# Minibinder variants against a tick translation initiation inhibitor

A loop arginine stood out at this site on the translation initiation inhibitor from Ixodidae: four side chains of the starting 66-residue minibinder gathered around it.

Target sequence: MSKVTREVISSEHAPKALGPYSQAIRAGDTMYVSGQIGVDPKTGKLVEGGITAETRQALTNLSKVLEAGRMSLKCVAKCTVYLGDMKDFQEMNKVYTEFFTEKQPARAAFQVARLPLNAAVEIEAIAVDCQ

Starting binder: DRRERIERELEVTKARHRRARRSGAALRAAAEKSGSKIALAAVEDANAIVDRNFIRYIRELERLLQ

Computed backbone of the complex, before any changes:
């Protein structure tokens, strides 16, 4: 790596990576956060409550990973939202706006064939240090 | 040079840490002024987590230079 240190980011307060990936990588000012689903890090299981509860948990997990990398949700520049079903788009948005209240990230949102654990939502993010 | 890269990362990280403490203090002050005990507790918790992670990373970089 020519001029940038790559730091592996890991938070005990977000679901552990259960495969060949990191929760996030920080390279200089930029952090690449793996997709988060609505798994409670304490139980290892999807939260009950459907799209609303899963979106809230996924965004909470994202926030914890960002904090482990010394950033916060305000530093998120780009989100990608994967939905199990586009009918959930409006309910997802209602929760999303609780977490991204101003200067919202650029975003794509779309339906996929299936998410891990049959989750209703997965959210990945790119953040840039904003202190 | 690896050492020079780590030294640069350490200096940048220390500067970021100082800025994060100032930013966190401002957020705490705003939460306190709002009168919301829930908001204040949330800000204090977030500030503490970020601060601990700065300290941990700075110590790791220092260890690599020793």
């Amino acid at each position: 790596m020519s001029k940038v240190t790559r730091e592996v980011i890991s938070s005990e307060h977000a679901p552990k990576a259960l495969g060949p990936y990191s929760q996030a990588i920080r390279a200089g000012d930029t952090m690449y956060v793996s997709g988060q689903i609505g798994v409670d890090p304490k139980t290892g299981k999807l939260v009950e409550g459907g799209i609303t509860a899963e979106t809230r948990q996924a965004l909470t997990n994202l926030s914890k990973v960002l904090e482990a990398g010394r950033m916060s949700l305000k530093c998120v520049a780009k989100c990608t939202v994967y939905l199990g079903d586009m009918k959930d788009f409006q309910e997802m948005n209602k929760v999303y706006t609780e977490f991204f209240t101003e200067k919202q990230p650029a975003r794509a949102a779309f339906q996929v064939a299936r998410l891990p654990l049959n989750a209703a939502v997965e959210i990945e993010a790119i953040a840039v240090d904003c202190q | 040079d690896r050492r020079e890269r780590i030294e640069r990362e350490l200096e940048v990280t220390k500067a970021r840490h100082r800025r994060a403490r100032r930013s966190g203090a401002a957020l705490r002050a705003a939460a306190e002024k709002s009168g919301s005990k829930i908001a204040l507790a949330a800000v204090e918790d977030a500030n503490a987590i970020v601060d601990r992670n700065f300290i941990r990373y700075i110590r790791e970089l220092e260890r690599l230079l020793q």

That arginine was the target's R70, contacted by V50, N53, F54 and Y57 on the binder's second helix. Binder D45 formed a salt bridge with target K64, while R16, on the first helix, paired with target D29 and D129. All structures were predicted, and changes in binding were scored by a computational model rather than measured. Each design was made from, and compared with, the best so far, called the reference.

## A46S

The second-helix mutation A46S was far superior to the starting design by the score. Alanine had only grazed the target's E67, whereas serine formed a hydrogen bond with it. A hydroxyl donor facing the carboxylate probably explained the gain, and this design became the reference.

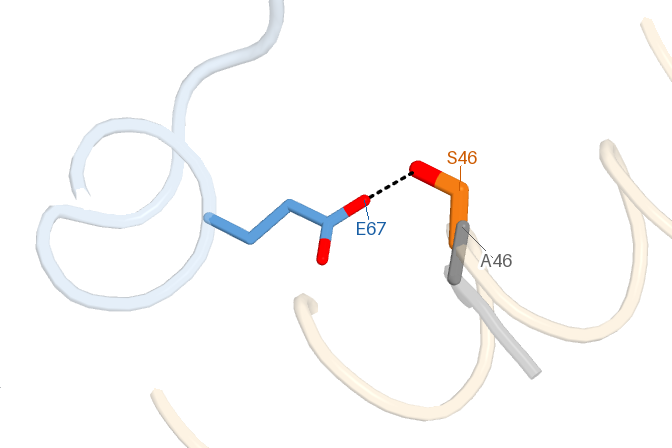
A46S beside target E67, with the old side chain in gray, the new one in orange and the target residue in blue. Dashes in these pictures mark polar contacts in a single prediction; the description keeps to bonds found in a majority of the models.

## S46G

Replacing that serine with glycine gave an inferior design by the score. The hydrogen bond to target E67 gave way to a faint contact, and glycine's flexibility may also have loosened the helix. S46 stayed.

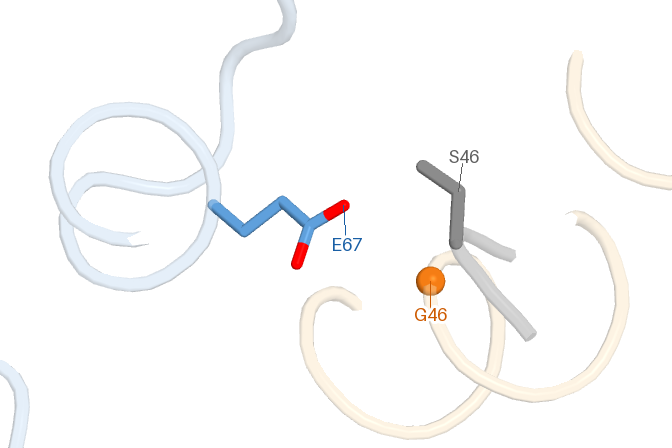
S46G with the target's E67.

## A48R

A48R, also on the second helix, scored about level with the reference. Neither alanine nor arginine kept a steady contact with the target, which suggested that the added charge had no partner there. The mutation was not kept.

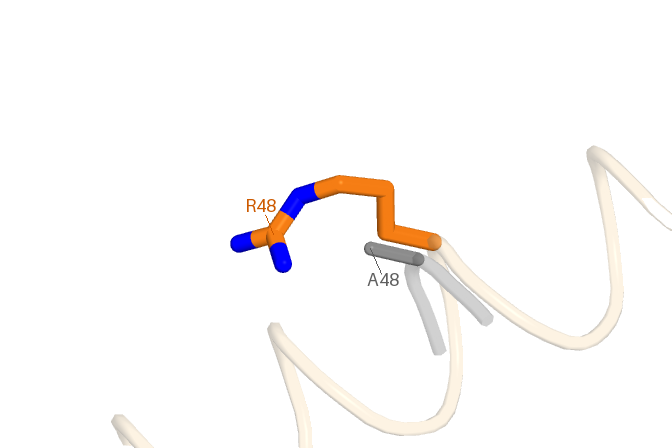
A48R, with no target residue near enough to draw.

## V50E

By the score, V50E was far inferior. Valine had rested against the target's E67 and R70, but the glutamate variant had no reliable predicted placement. Losing a compact nonpolar group and putting an acid near E67 were plausible causes, and valine was retained.

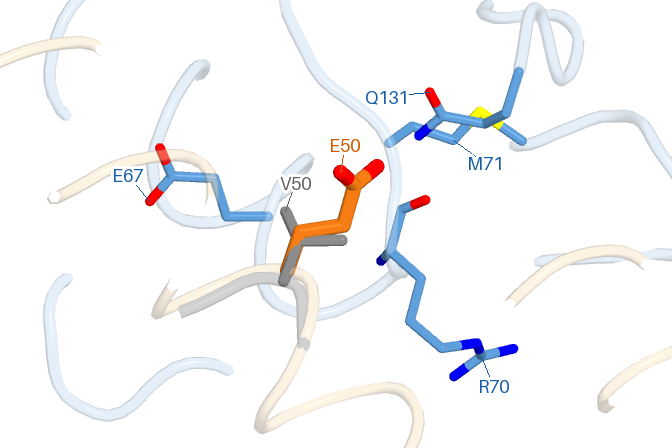
V50E laid onto the earlier design's pose, with target E67, R70, M71 and Q131.

## Y57R

The Y57R design was far inferior by the score and was set aside. Tyrosine, late in the second helix, had lain against target E7 and R70. With arginine the binding arrangement was uncertain, so a role for the missing ring, or for repulsion from R70, could only be inferred.

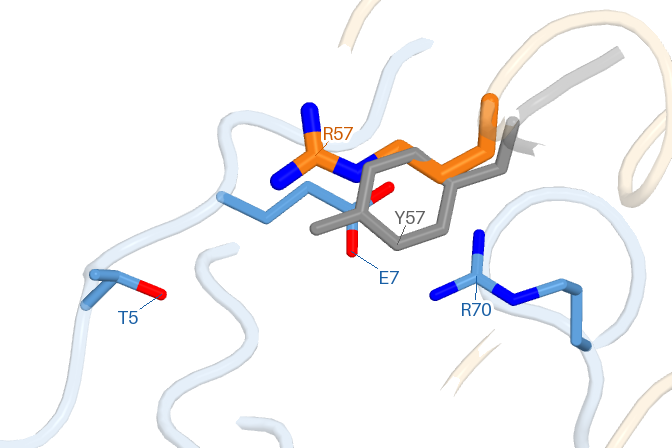
Y57R with target T5, E7 and R70.

## L27D

On the first helix, L27D proved superior by the score. Leucine had scarcely reached the target's K74, while aspartate formed a salt bridge with it. One turn away, binder S23 gained a hydrogen bond to K74 and a contact with target Q131. The lysine appeared better served by polar partners, and L27D joined A46S in the reference.

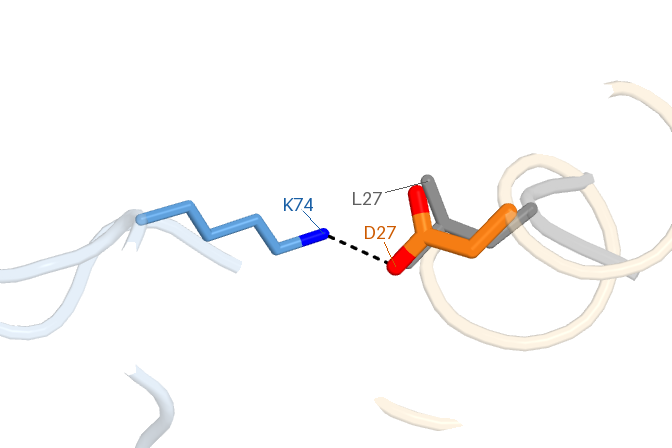
L27D with the target's K74.

## S46L

Leucine at position 46 made the design far inferior by the score. No dependable pose emerged, but leucine could not have supplied serine's hydrogen bond to target E67, and its branched hydrocarbon probably suited that acidic neighbor poorly. The reference kept serine.

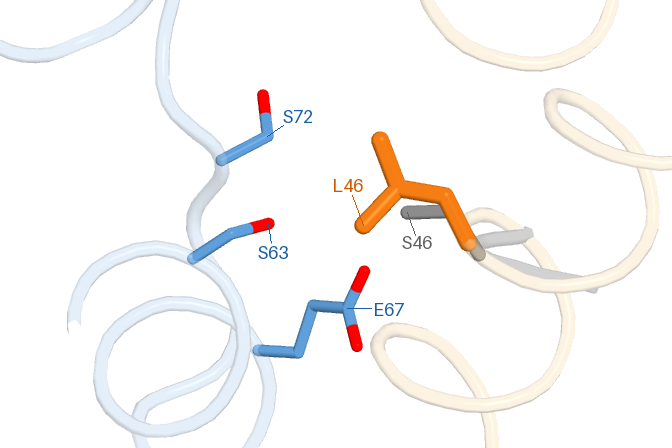
S46L overlaid on the earlier design's pose, with target S63, E67 and S72.

## R16Q

R16Q came out far inferior by the score. Despite lying near the target's positive R26, arginine had made salt bridges to D29 and D129 and a hydrogen bond to the G28 backbone. Glutamine hydrogen-bonded to R26 and D129 instead, and binder R19 picked up a salt bridge to D129. These apparently could not replace one cation engaging two acids, and R16 remained.

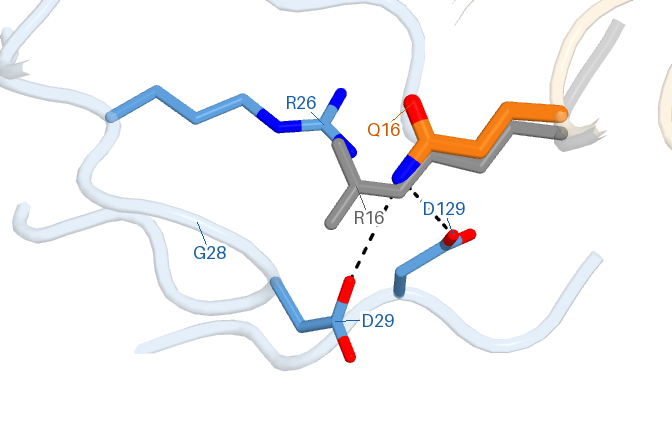
R16Q among target R26, G28, D29 and D129.

## R2E

The charge reversal R2E, near the binder's N terminus, was superior by the score. Neither residue contacted the target consistently, although binder R5 gained a hydrogen bond to target T5. The benefit was presumably indirect, perhaps because glutamate tends to stabilize the start of a helix. R2E was carried forward with A46S and L27D.

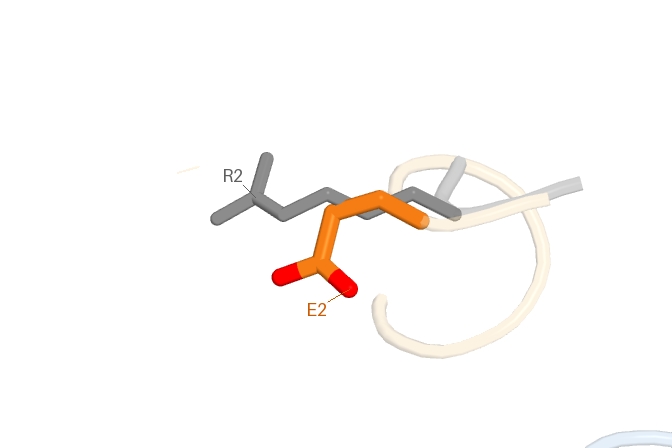
R2E, with no target residue within drawing range.

## Y57R with L27D and R2E present

Applied to the updated reference, Y57R was again far inferior by the score. This time arginine lay against target E7 and R70 and formed a salt bridge with E7, but its charge sat close to that of R70. Binder E60 also came near the like-charged E7. Repulsion and the loss of the aromatic ring probably outweighed the new bridge, and tyrosine stayed.

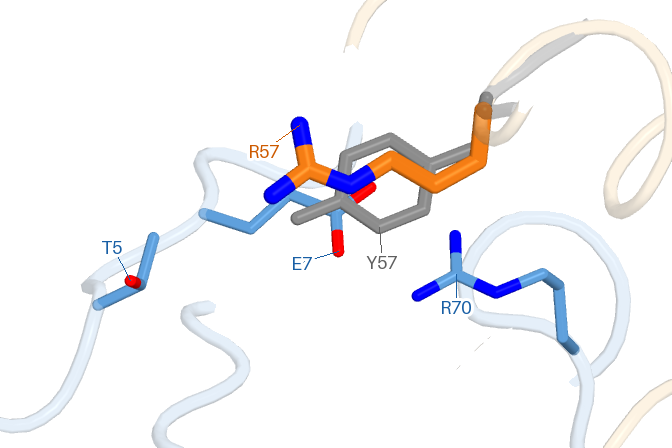
Y57R in close-up, alongside target T5, E7 and R70.

## R5E

Reversing the charge at position 5 yielded a far inferior design by the score. This first-helix arginine had touched target K3 and hydrogen-bonded to T5. Glutamate might have seemed a good partner for the lysine, yet the variant could not be placed with confidence. It may have lacked arginine's reach and hydrogen-bond donors, and it was dropped.

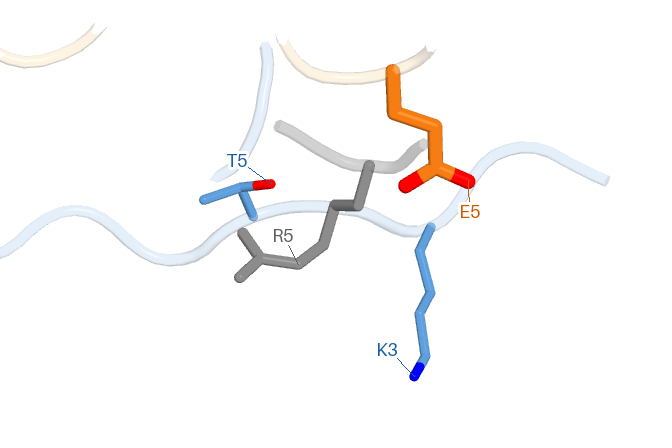
R5E with target K3 and T5.

## V50W

V50W ranked far inferior by the score and was not adopted. Tryptophan still touched target R70, but exchanged E67 for M71 and Q131. Binder R16 also lost its packing against target R26 and its hydrogen bond to G28. Together with V50E, this suggested that the position needed a side chain both compact and nonpolar.

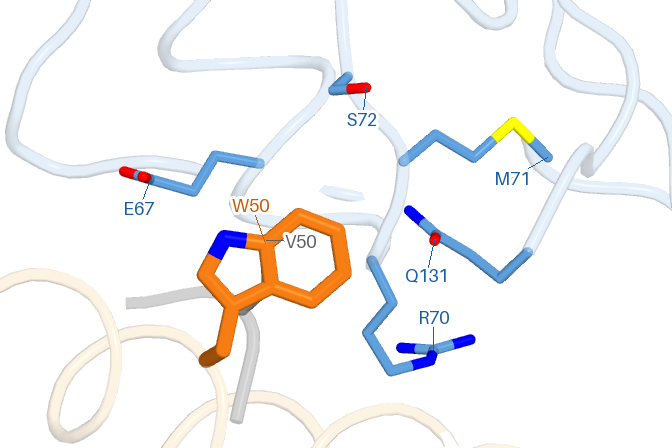
V50W with target E67, R70, M71, S72 and Q131.

## A20L

With A20L on the first helix, the design was far inferior by the score. Leucine made fuller contact with target Q131, which alanine had only brushed. However, binder S23 lost its contacts with K74 and Q131, and R16 no longer leaned on target R26. The extra bulk seemed to disturb its neighbors, and alanine was kept.

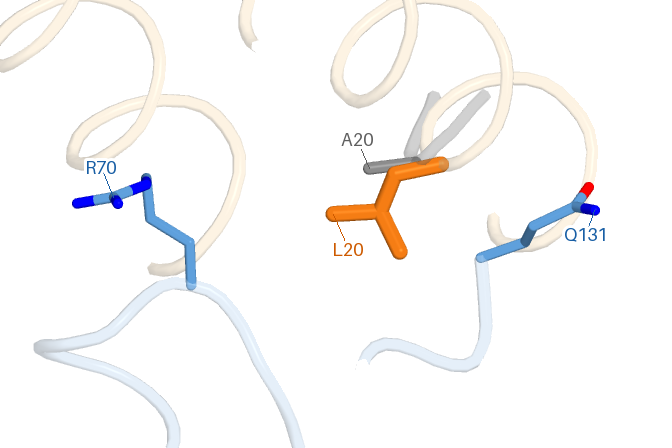
A20L with target R70 and Q131.

## F54W

Enlarging the aromatic ring through F54W was inferior by the score. Both rings lay against target R70, and binder N53 gained a contact there, but R16 lost its packing with target R26 and its bond to the G28 backbone. The larger ring may have unsettled this neighboring patch. F54 remained.

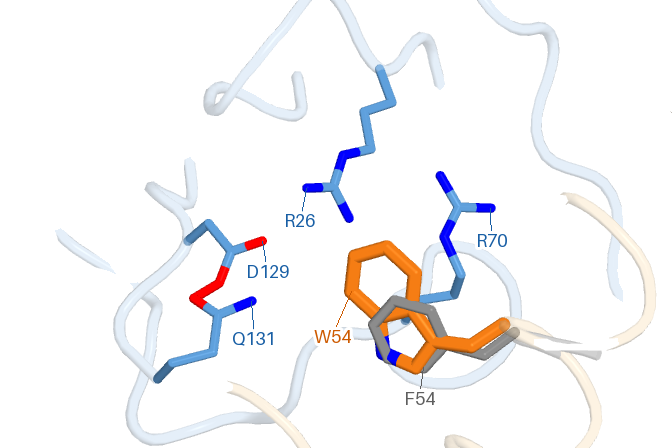
F54W with target R26, R70, D129 and Q131.

## A20R

The score rated A20R far inferior to the reference, which stayed unchanged. Alanine had made only marginal contact with target Q131, and the arginine variant produced no trustworthy pose to inspect. Since both leucine and arginine fared badly, limited room was the simplest inference.

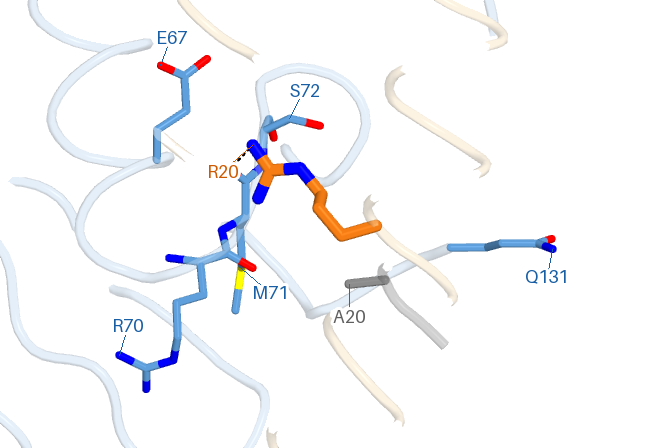
A20R with target E67, R70, M71, S72 and Q131.

## S46H

S46H was roughly equivalent to the reference by the score. Histidine preserved the hydrogen bond to target E67 and packed against E67 and S72. Elsewhere, binder N53 gained contact with R70, while S23 lost its bond to target K74, D45 its bridge to K64, and V50 its contact with E67. Gains and losses may have cancelled, and serine was retained.

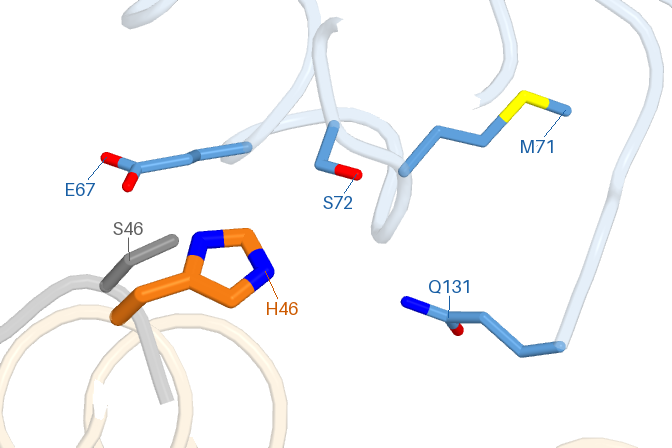
S46H with target E67, M71, S72 and Q131.

## R19H

The first-helix mutation R19H was far inferior by the score and was discarded. Histidine touched target Q131 as arginine had, so that contact alone did not explain the result. The binder shifted, however, separating its R16 from packing against R26 and its S23 from Q131. Arginine may have helped set the helix's position.

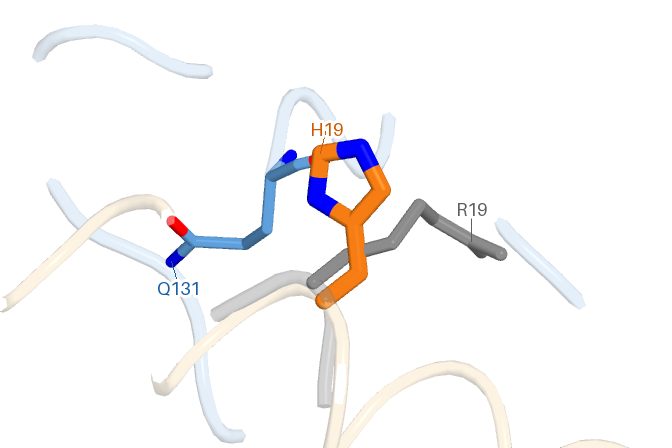
R19H with the target's Q131.

## R2E, L27D and A46S together

The best design carried R2E, L27D and A46S. It was far superior to the start by the score, and its interface was predicted with confidence.

Final binder: DERERIERELEVTKARHRRARRSGAADRAAAEKSGSKIALAAVEDSNAIVDRNFIRYIRELERLLQ

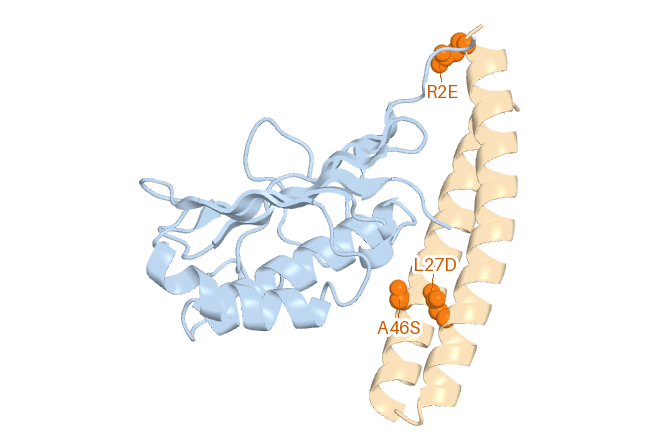
The whole final complex, with the target in pale blue, the binder in pale orange and side chains differing from the start as orange spheres.

The predictions favored a compact nonpolar V50 and aromatic F54 and Y57 around the target's R70. Beside them, position 46 did best with a hydrogen-bond partner for target E67, either serine or histidine. Complementary charges framed this center: binder R16 against target D29 and D129, D27 against K74, and the untested D45 against K64. On the first helix, the predictions also preferred arginine at positions 5 and 19, a small residue at 20 and, away from direct contact, glutamate at 2.

They disfavored extra bulk at binder positions 20, 50 and 54, an acid at 5 or 50, arginine at 57, and glycine or leucine at 46. A new local contact did not improve predicted binding when it came at the expense of those made by R16 or S23.